The target is a glutaredoxin domain-containing protein from Candidatus Methanosuratincola.

Target sequence: MKIEFFTSETCANCKMLKKHLRAVLGEIGEDYDKVVLEKSIENSEVLAELLMLNIDSVPIIRIGEDIFGWEKLKDRASLKKILMDHKNDFR

Starting binder sequence: NEEEEEEAKKFILDRLDKIIKLIKKWRRMLLGEDEDEEEVDKKLDKILEEQKKEVEKEENPSKNIEENLFRTAKLLVDELKEIKEEKKKKN

A model of the two together, with the target as the first chain:
Amino acid sequence: MKIEFFTSETCANCKMLKKHLRAVLGEIGEDYDKVVLEKSIENSEVLAELLMLNIDSVPIIRIGEDIFGWEKLKDRASLKKILMDHKNDFR
Amino acid sequence: NEEEEEEAKKFILDRLDKIIKLIKKWRRMLLGEDEDEEEVDKKLDKILEEQKKEVEKEENPSKNIEENLFRTAKLLVDELKEIKEEKKKKN
Repeated sequence: MKIEFFTSETCANCKMLKKHLRAVLGEIGEDYDKVVLEKSIENSEVLAELLMLNIDSVPIIRIGEDIFGWEKLKDRASLKKILMDHKNDFR
Repeated sequence: NEEEEEEAKKFILDRLDKIIKLIKKWRRMLLGEDEDEEEVDKKLDKILEEQKKEVEKEENPSKNIEENLFRTAKLLVDELKEIKEEKKKKN
């Protein structure tokens, strides 16, 4: 199962999250390129998926049934806890 | 049964009303705030109304709930993407 990272090319928070996500995954022994599936809203099917999920912004991380927005993702400690709590799910 | 199909139709129509509100919020983030937003929203509203008419015609909407929602979401996103590309060319 992969970490779904809903992002945009022009989103500053998304760029910041990408840097933090890569760093924190490295700290817990995971390879970003292996466990993260980037889903960019420039692909219309990705944005349509967000509409179906009733989501109104990026960045978004989905792991299994759990969806996390910027409020929880902007804090590095919160991001690390989320990833550690789900570490067994994305292998 | 007919009661179940009417409930499915109502659910689809109610969800489409939420999707139009969401895409208009996404429109503001993707295109910015300029004088064209009323014209863009009119185009999106036209697509929504045409899709609602298609839902009203459907014999077995309970079998096509996700399909009806995704079809409309995709049409709205494609229109928004087309408008964005037209605006990009003018700059």

All structures and binding effects described here come from computation, not from measurement.

## Step 1: R15I and L69F

What happens when the binder takes R15I in helix 1 and L69F in helix 3?

Prediction: The variant ranks far below the starting design, which remains the template, the best design so far. In the template, binder Arg15 hydrogen-bonds to the backbone of target Met52, and binder Leu69 packs against that same methionine. The variant has no reliable bound structure, so neither swap can be singled out.

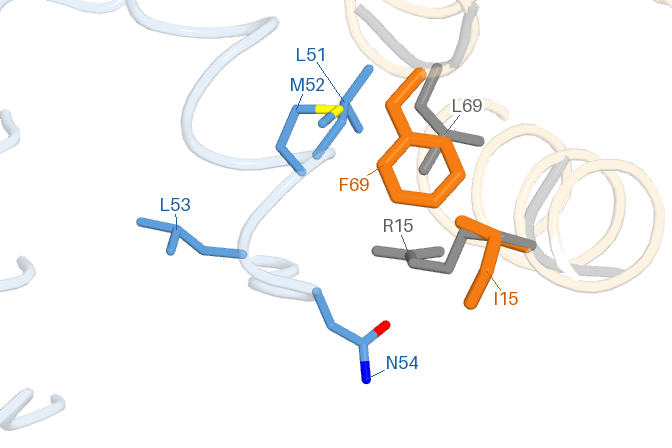
R15I and L69F overlaid on the template's pose near target Leu51 and Met52, with old side chains gray, new ones orange and target residues blue. Dashes in these pictures mark polar contacts in a single prediction; a bond that most other predictions lack is treated as absent in the text.

## Step 2: R15V and K25Y

How does the binder fare with R15V and K25Y, both in helix 1?

Prediction: Its predicted affinity is much lower. Valine cannot make the arginine's hydrogen bond, and tyrosine lacks the charge that lets binder Lys25 form a salt bridge with target Asp56. Either change could matter, and the modelled complex is too uncertain to separate them.

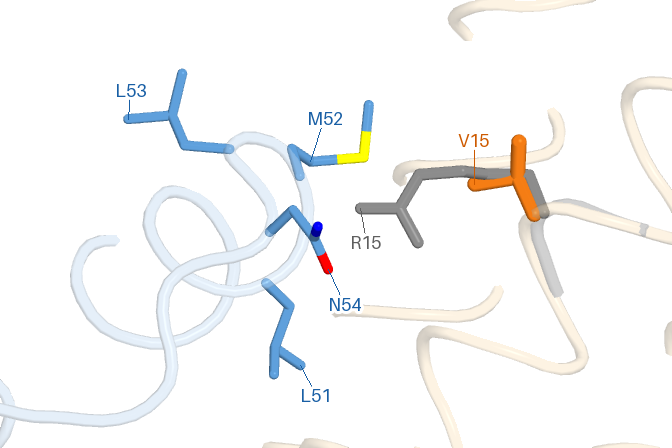
R15V overlaid on the template's pose, beside target Met52 and Asn54.

## Step 3: L69F and K74R

What do L69F and K74R do in the binder's helix 3?

Prediction: This pair ranks far lower, with no dependable docking position. Binder Leu69 originally touches target Met52, while binder Lys74 lies against target Ser44 and Glu45. Both replacements keep the general chemistry but add bulk, so crowding is a possible cause.

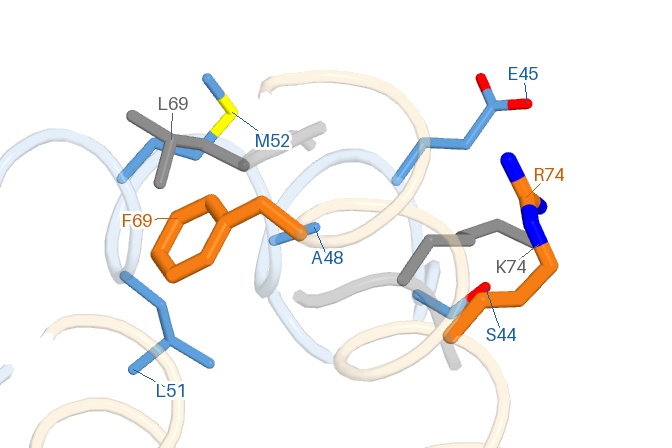
K74R and L69F with target Ser44, Glu45, Ala48 and Met52.

## Step 4: W26H and M29Q

What follows from W26H and M29Q in the binder's helix 1?

Prediction: Predicted affinity is far lower, and the binder's placement becomes uncertain. Binder Trp26 normally covers target Ile41, Leu47, Leu50, Asp56, Ser57 and Val58 and hydrogen-bonds to the backbone of target Ile55. Binder Met29 touches target Ser57. A smaller, more polar histidine probably suits this largely hydrophobic patch poorly, though the glutamine may contribute.

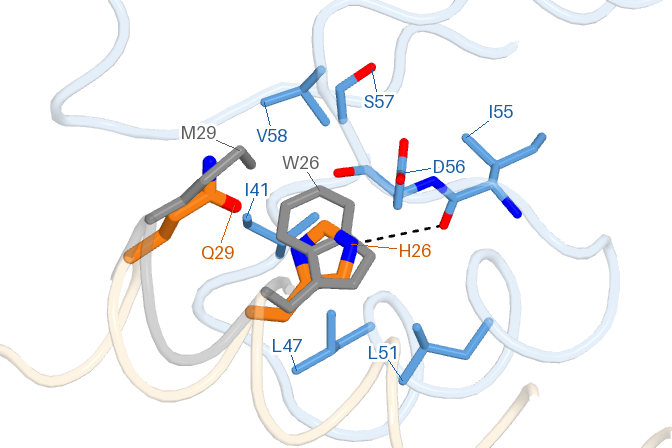
W26H and M29Q near target Ile41, Leu47, Ile55 and Ser57.

## Step 5: R15M

What does R15M alone do in the binder's helix 1?

Prediction: It ranks much lower. Methionine is long and flexible like arginine, but is uncharged and cannot donate the hydrogen bond to target Met52. No trustworthy complex emerges to show what matters. All three hydrophobic replacements so far accompany large drops, hinting that this position prefers a polar side chain.

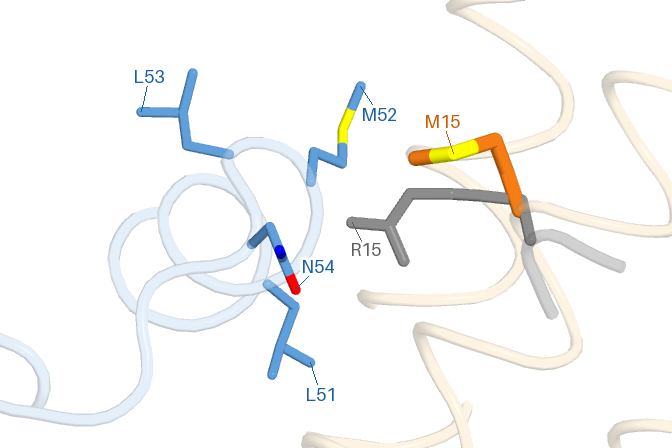
R15M beside target Leu51, Met52 and Asn54.

## Step 6: L22N and I23N

How do L22N and I23N, neighbors in the binder's helix 1, change things?

Prediction: The result is far lower predicted affinity and no settled binding position. In the template, both binder residues touch target Leu51, and binder Leu22 also lines the target loop at Asn54, Ile55 and Asp56. Two polar amides likely make poor partners for the target's leucine, and asparagine also tends to weaken helices.

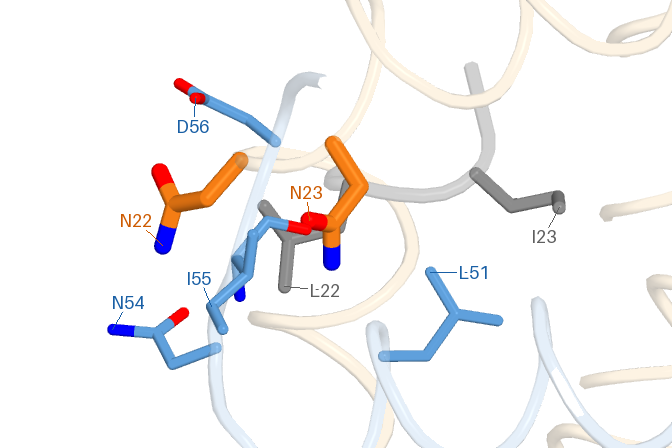
L22N and I23N overlaid on the template's pose, near target Leu51 and Ile55.

## Step 7: L22Y

What is the effect of L22Y in the binder's helix 1?

Prediction: The design ranks lower. Binder Tyr22 keeps the leucine's contacts with target Asn54, Ile55 and Asp56 but loses target Leu51. A branched aliphatic side chain seems to fit between the target's helix and loop better than a long, flat ring does.

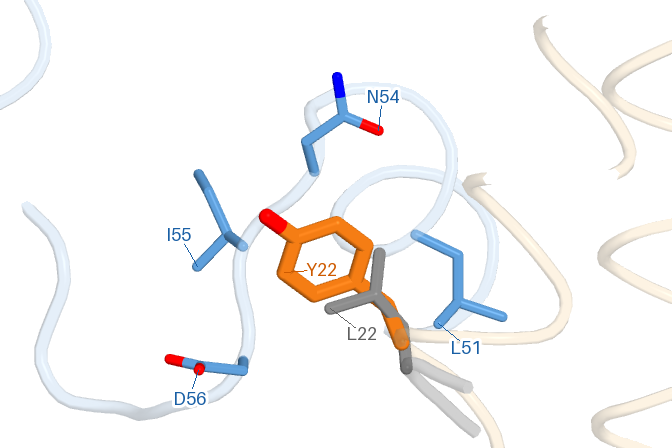
L22Y with target Leu51, Asn54, Ile55 and Asp56.

## Step 8: R15E

Where does R15E, in the binder's helix 1, leave the design?

Prediction: It ranks about level with the template and is not kept. Binder Glu15 loses the hydrogen bond to target Met52 and makes no lasting contact in its place, so that bond appears dispensable. Either charge is tolerated here, but the contacts do not explain why methionine fares so differently.

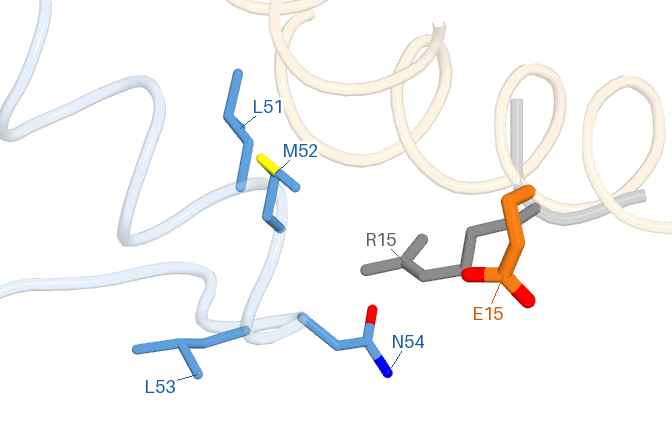
R15E near target Met52 and Asn54.

## Step 9: K63L and F70Y

What comes of K63L and F70Y in the binder's helix 3?

Prediction: Predicted affinity is higher, and this variant becomes the template. Binder position 63 has no stable target contact before or after. Binder Tyr70 rests on target Ala48 and Met52 just as the phenylalanine did, while binder Lys25 loses its packing against target Asp56. These contacts leave the gain unexplained, and neither swap can claim it alone.

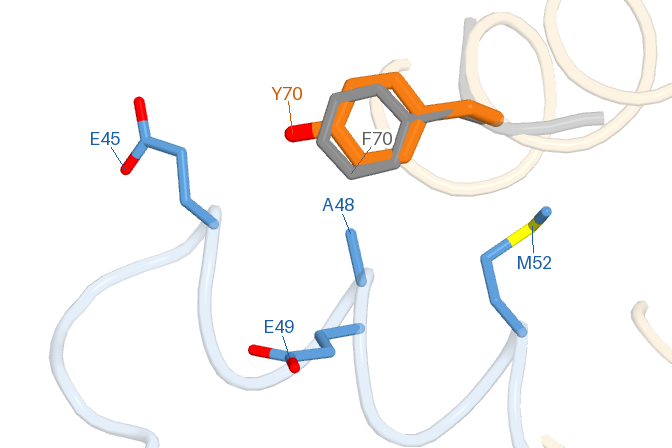
F70Y with target Glu45, Ala48, Glu49 and Met52.

## Step 10: I19L

How does the binder respond to I19L in helix 1?

Prediction: Its rank is essentially unchanged, so the template stays. Binder Ile19 only grazes target Leu51, whereas Leu19 packs against it, and binder Val77 now reaches it too. That target leucine already has several binder partners, which may be why more contact adds little.

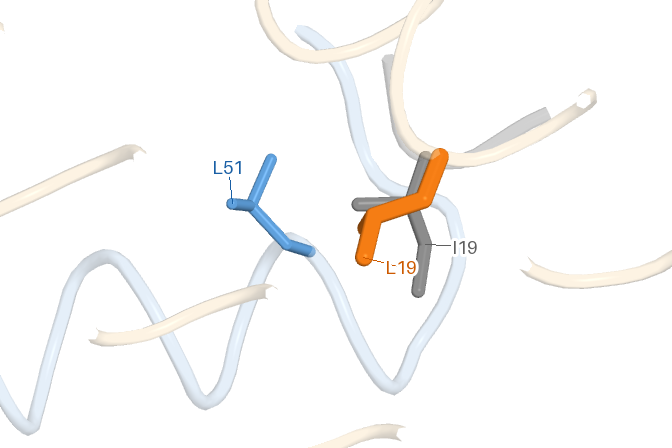
I19L beside target Leu51.

## Step 11: K74L and K81L

What happens with K74L and K81L in the binder's helix 3?

Prediction: The pair ranks higher, and both swaps enter the template. Binder Leu74 keeps the lysine's contact with target Ser44 but lets go of Glu45. Binder Lys81 only brushed target Glu42 and Ser44, whereas Leu81 settles against Ser44. Binder Val77 also gains target Leu51. Leucines may pack more snugly here than flexible, charged lysines, though their separate shares are unresolved.

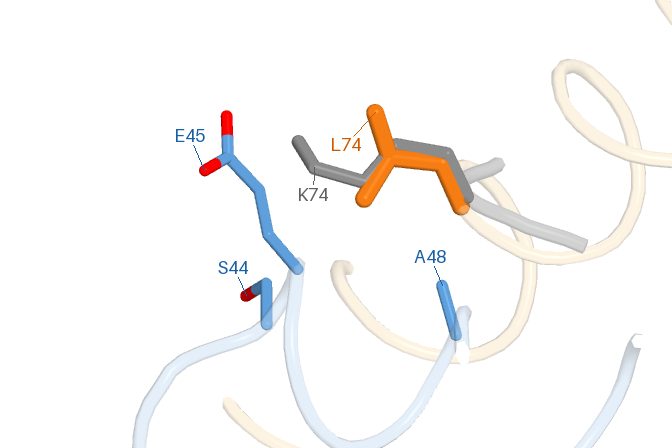
K74L with target Ser44, Glu45 and Ala48.

## Step 12: W26V and M29H

What do W26V and M29H bring to the binder's helix 1?

Prediction: They give much lower predicted affinity, without a credible bound arrangement. Valine is hydrophobic but probably too short to span the target from Ile41 to Val58 as binder Trp26 does. Histidine simultaneously replaces the binder methionine next to target Ser57, so the loss cannot be assigned to valine alone.

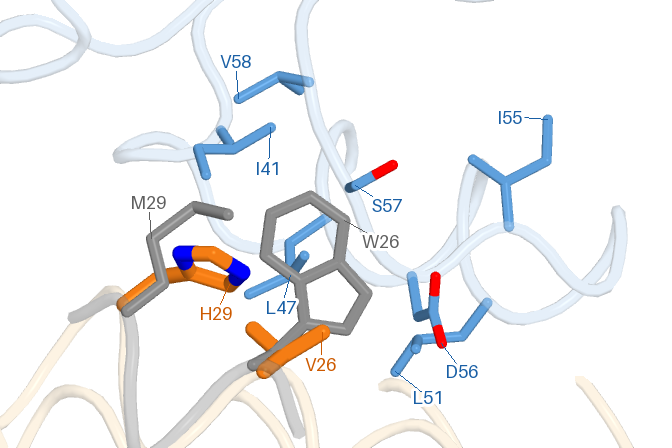
W26V and M29H near target Ile41, Leu47, Ser57 and Val58.

## Step 13: W26T and V77P

How does the binder rank with W26T in helix 1 and V77P in helix 3?

Prediction: Far lower. Of the tryptophan's many target partners, binder Thr26 retains only Leu47, and the hydrogen bond is gone. Binder Pro77 and Tyr70 both lose target Ala48, although binder Ala73 gains it along with Met52. The vacated tryptophan site and proline's tendency to distort helices are both plausible causes.

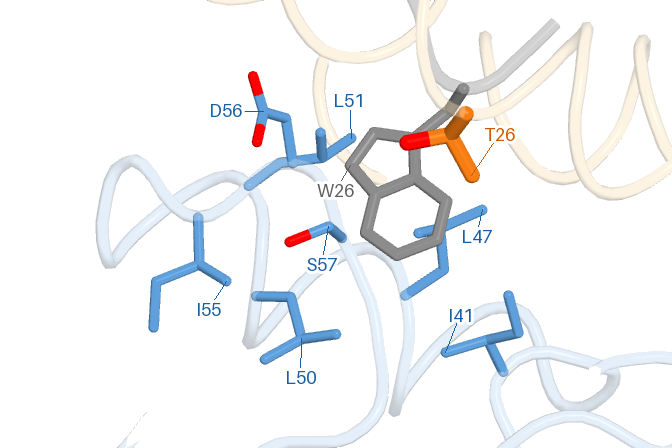
W26T with target Ile41, Leu47, Leu50 and Ile55.

## Step 14: W26F and L74K

What results from W26F in the binder's helix 1 plus L74K in helix 3?

Prediction: Predicted affinity stays about the same, and neither swap is adopted. Binder Phe26 loses target Val58 and the hydrogen bond, but covers most of the old patch and packs against target Leu51 and Ile55. Binder Lys74 regains target Glu45 while keeping Ser44. Both swaps may be neutral, or their effects may cancel.

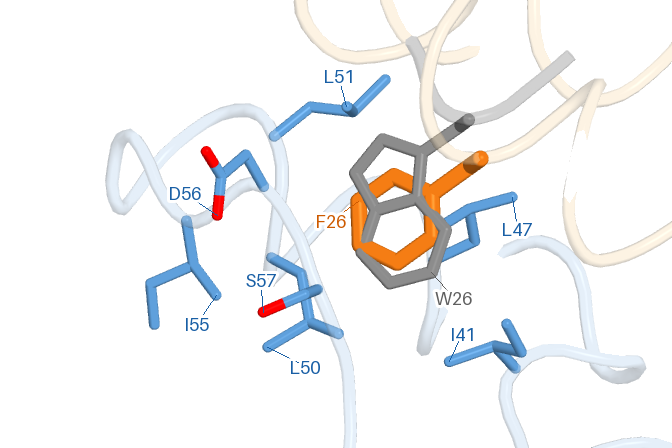
W26F among target Ile41, Leu47, Leu50, Leu51 and Ile55.

## Step 15: E66Y and L74N

What is the outcome of E66Y and L74N in the binder's helix 3?

Prediction: The variant ranks lower. Binder Tyr66 lies against target Met52, which the glutamate hardly reached. However, binder Asn74 only skims target Ser44 and Ala48, and binder Tyr70 loses Ala48. Asparagine may be too short to pack as leucine and lysine do, but the new tyrosine could also be responsible.

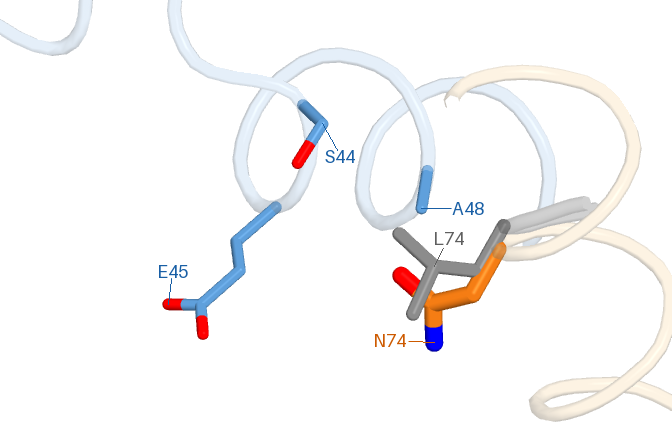
L74N near target Ser44, Glu45 and Ala48.

## Step 16: W26F

What does W26F do by itself in the binder's helix 1?

Prediction: The rank holds roughly steady, and the template keeps Trp26. Binder Phe26 gives up target Leu50, Val58 and the hydrogen bond while packing against Leu51 and Ile55. Binder Met29 gains a backbone hydrogen bond with target Thr10, and binder Val77 loses target Ala48 and Leu51.

A large hydrophobic ring thus seems more important than tryptophan's hydrogen bond. Comparison with step 14 also suggests that L74K is about neutral, pointing to K81L as the likelier source of the gain in step 11.

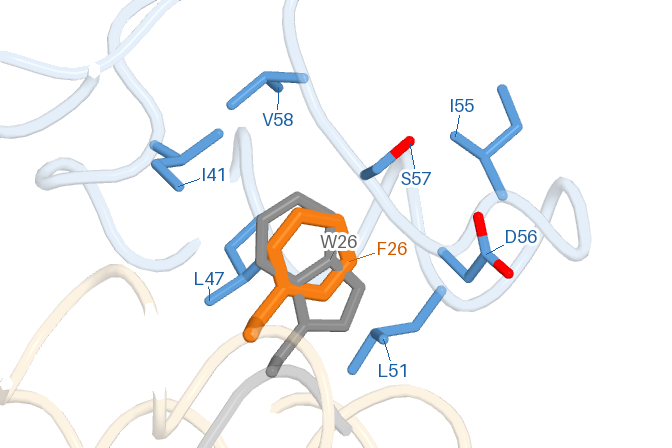
W26F with target Ile41, Leu47, Leu51, Ile55 and Val58.

## Step 17: V77A

How does V77A in the binder's helix 3 affect the design?

Prediction: It has higher predicted affinity and becomes the template. Binder Ala77 keeps target Ser44, Leu47 and Ala48, losing only Leu51. Meanwhile, binder Ala73 gains target Ala48 and Met52, and binder Leu74 gains Ala48. The smaller side chain probably lets the helix sit closer, and alanine also favors helices more than valine does.

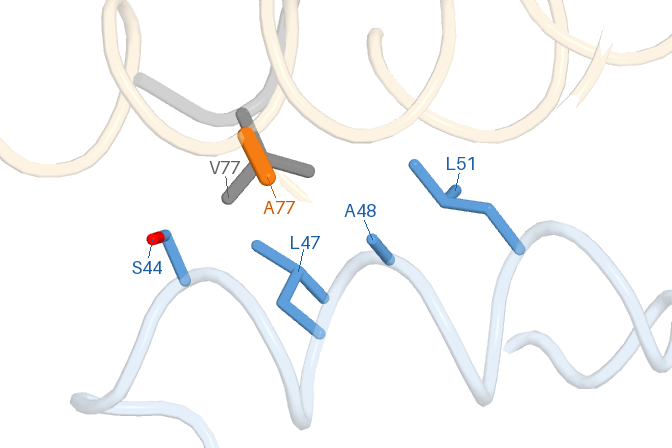
V77A against target Ser44, Leu47, Ala48 and Leu51.

## Step 18: L81E

What changes with L81E in the binder's helix 3?

Prediction: Predicted affinity is lower, so the leucine stays. Binder Leu81 packs against target Glu42, Ser44 and Leu47, while Glu81 makes only glancing contact with the first two. Lost hydrophobic packing is the likely cause, perhaps compounded by repulsion from target Glu42.

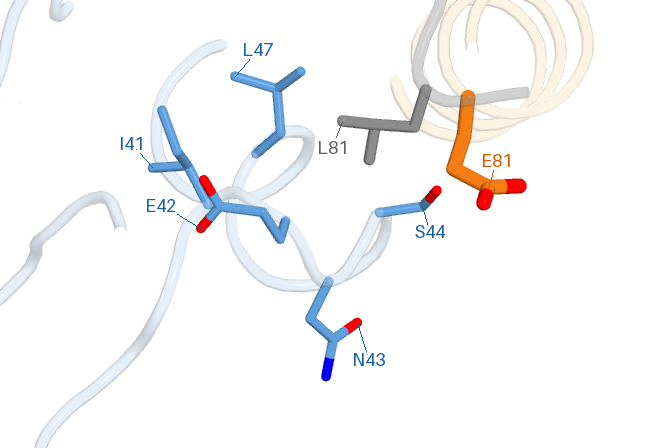
L81E near target Glu42, Ser44 and Leu47.

## The best design

The design from step 17 is the best overall. It carries K63L, F70Y, K74L, V77A and K81L, ranks far higher than the start, and has a confidently predicted interface.

Final binder sequence: NEEEEEEAKKFILDRLDKIIKLIKKWRRMLLGEDEDEEEVDKKLDKILEEQKKEVEKEENPSLNIEENLYRTALLLADELLEIKEEKKKKN

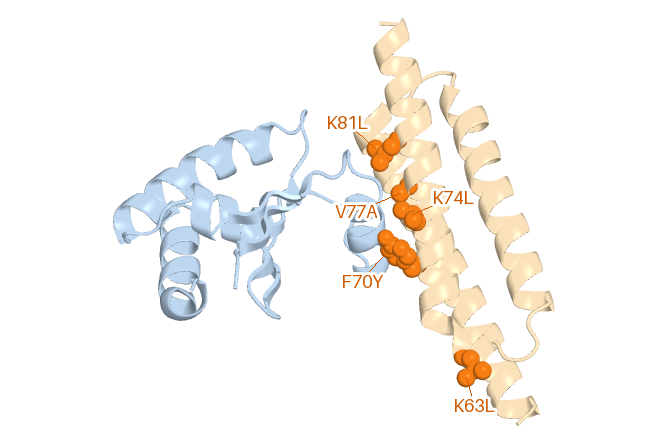
The final complex, with the target pale blue, the binder pale orange and side chains that differ from the start as orange spheres.

## What this target wants

On binder helix 1, the predictions favor a large hydrophobic ring at position 26, tryptophan or phenylalanine, over the patch around target Ile41, Leu47 and Ile55. Beside it, they favor aliphatic Leu22 and Ile23 against target Leu51. Binder Lys25 keeps its salt bridge with target Asp56, though its value is never tested alone. Binder position 15 accepts either charge.

On binder helix 3, they favor small alanines at 73 and 77, close to target Ala48, flanked by larger side chains. Binder Leu69 and Tyr70 cover target Met52, a leucine or lysine at binder position 74 meets target Ser44, and binder Leu81 reaches target Leu47.

The predictions argue against hydrophobic residues at binder position 15, tyrosine at 22 and glutamate at 81. From paired swaps only, they also discourage small or polar residues at 26, asparagine at 22, 23 or 74, phenylalanine at 69 and proline at 77.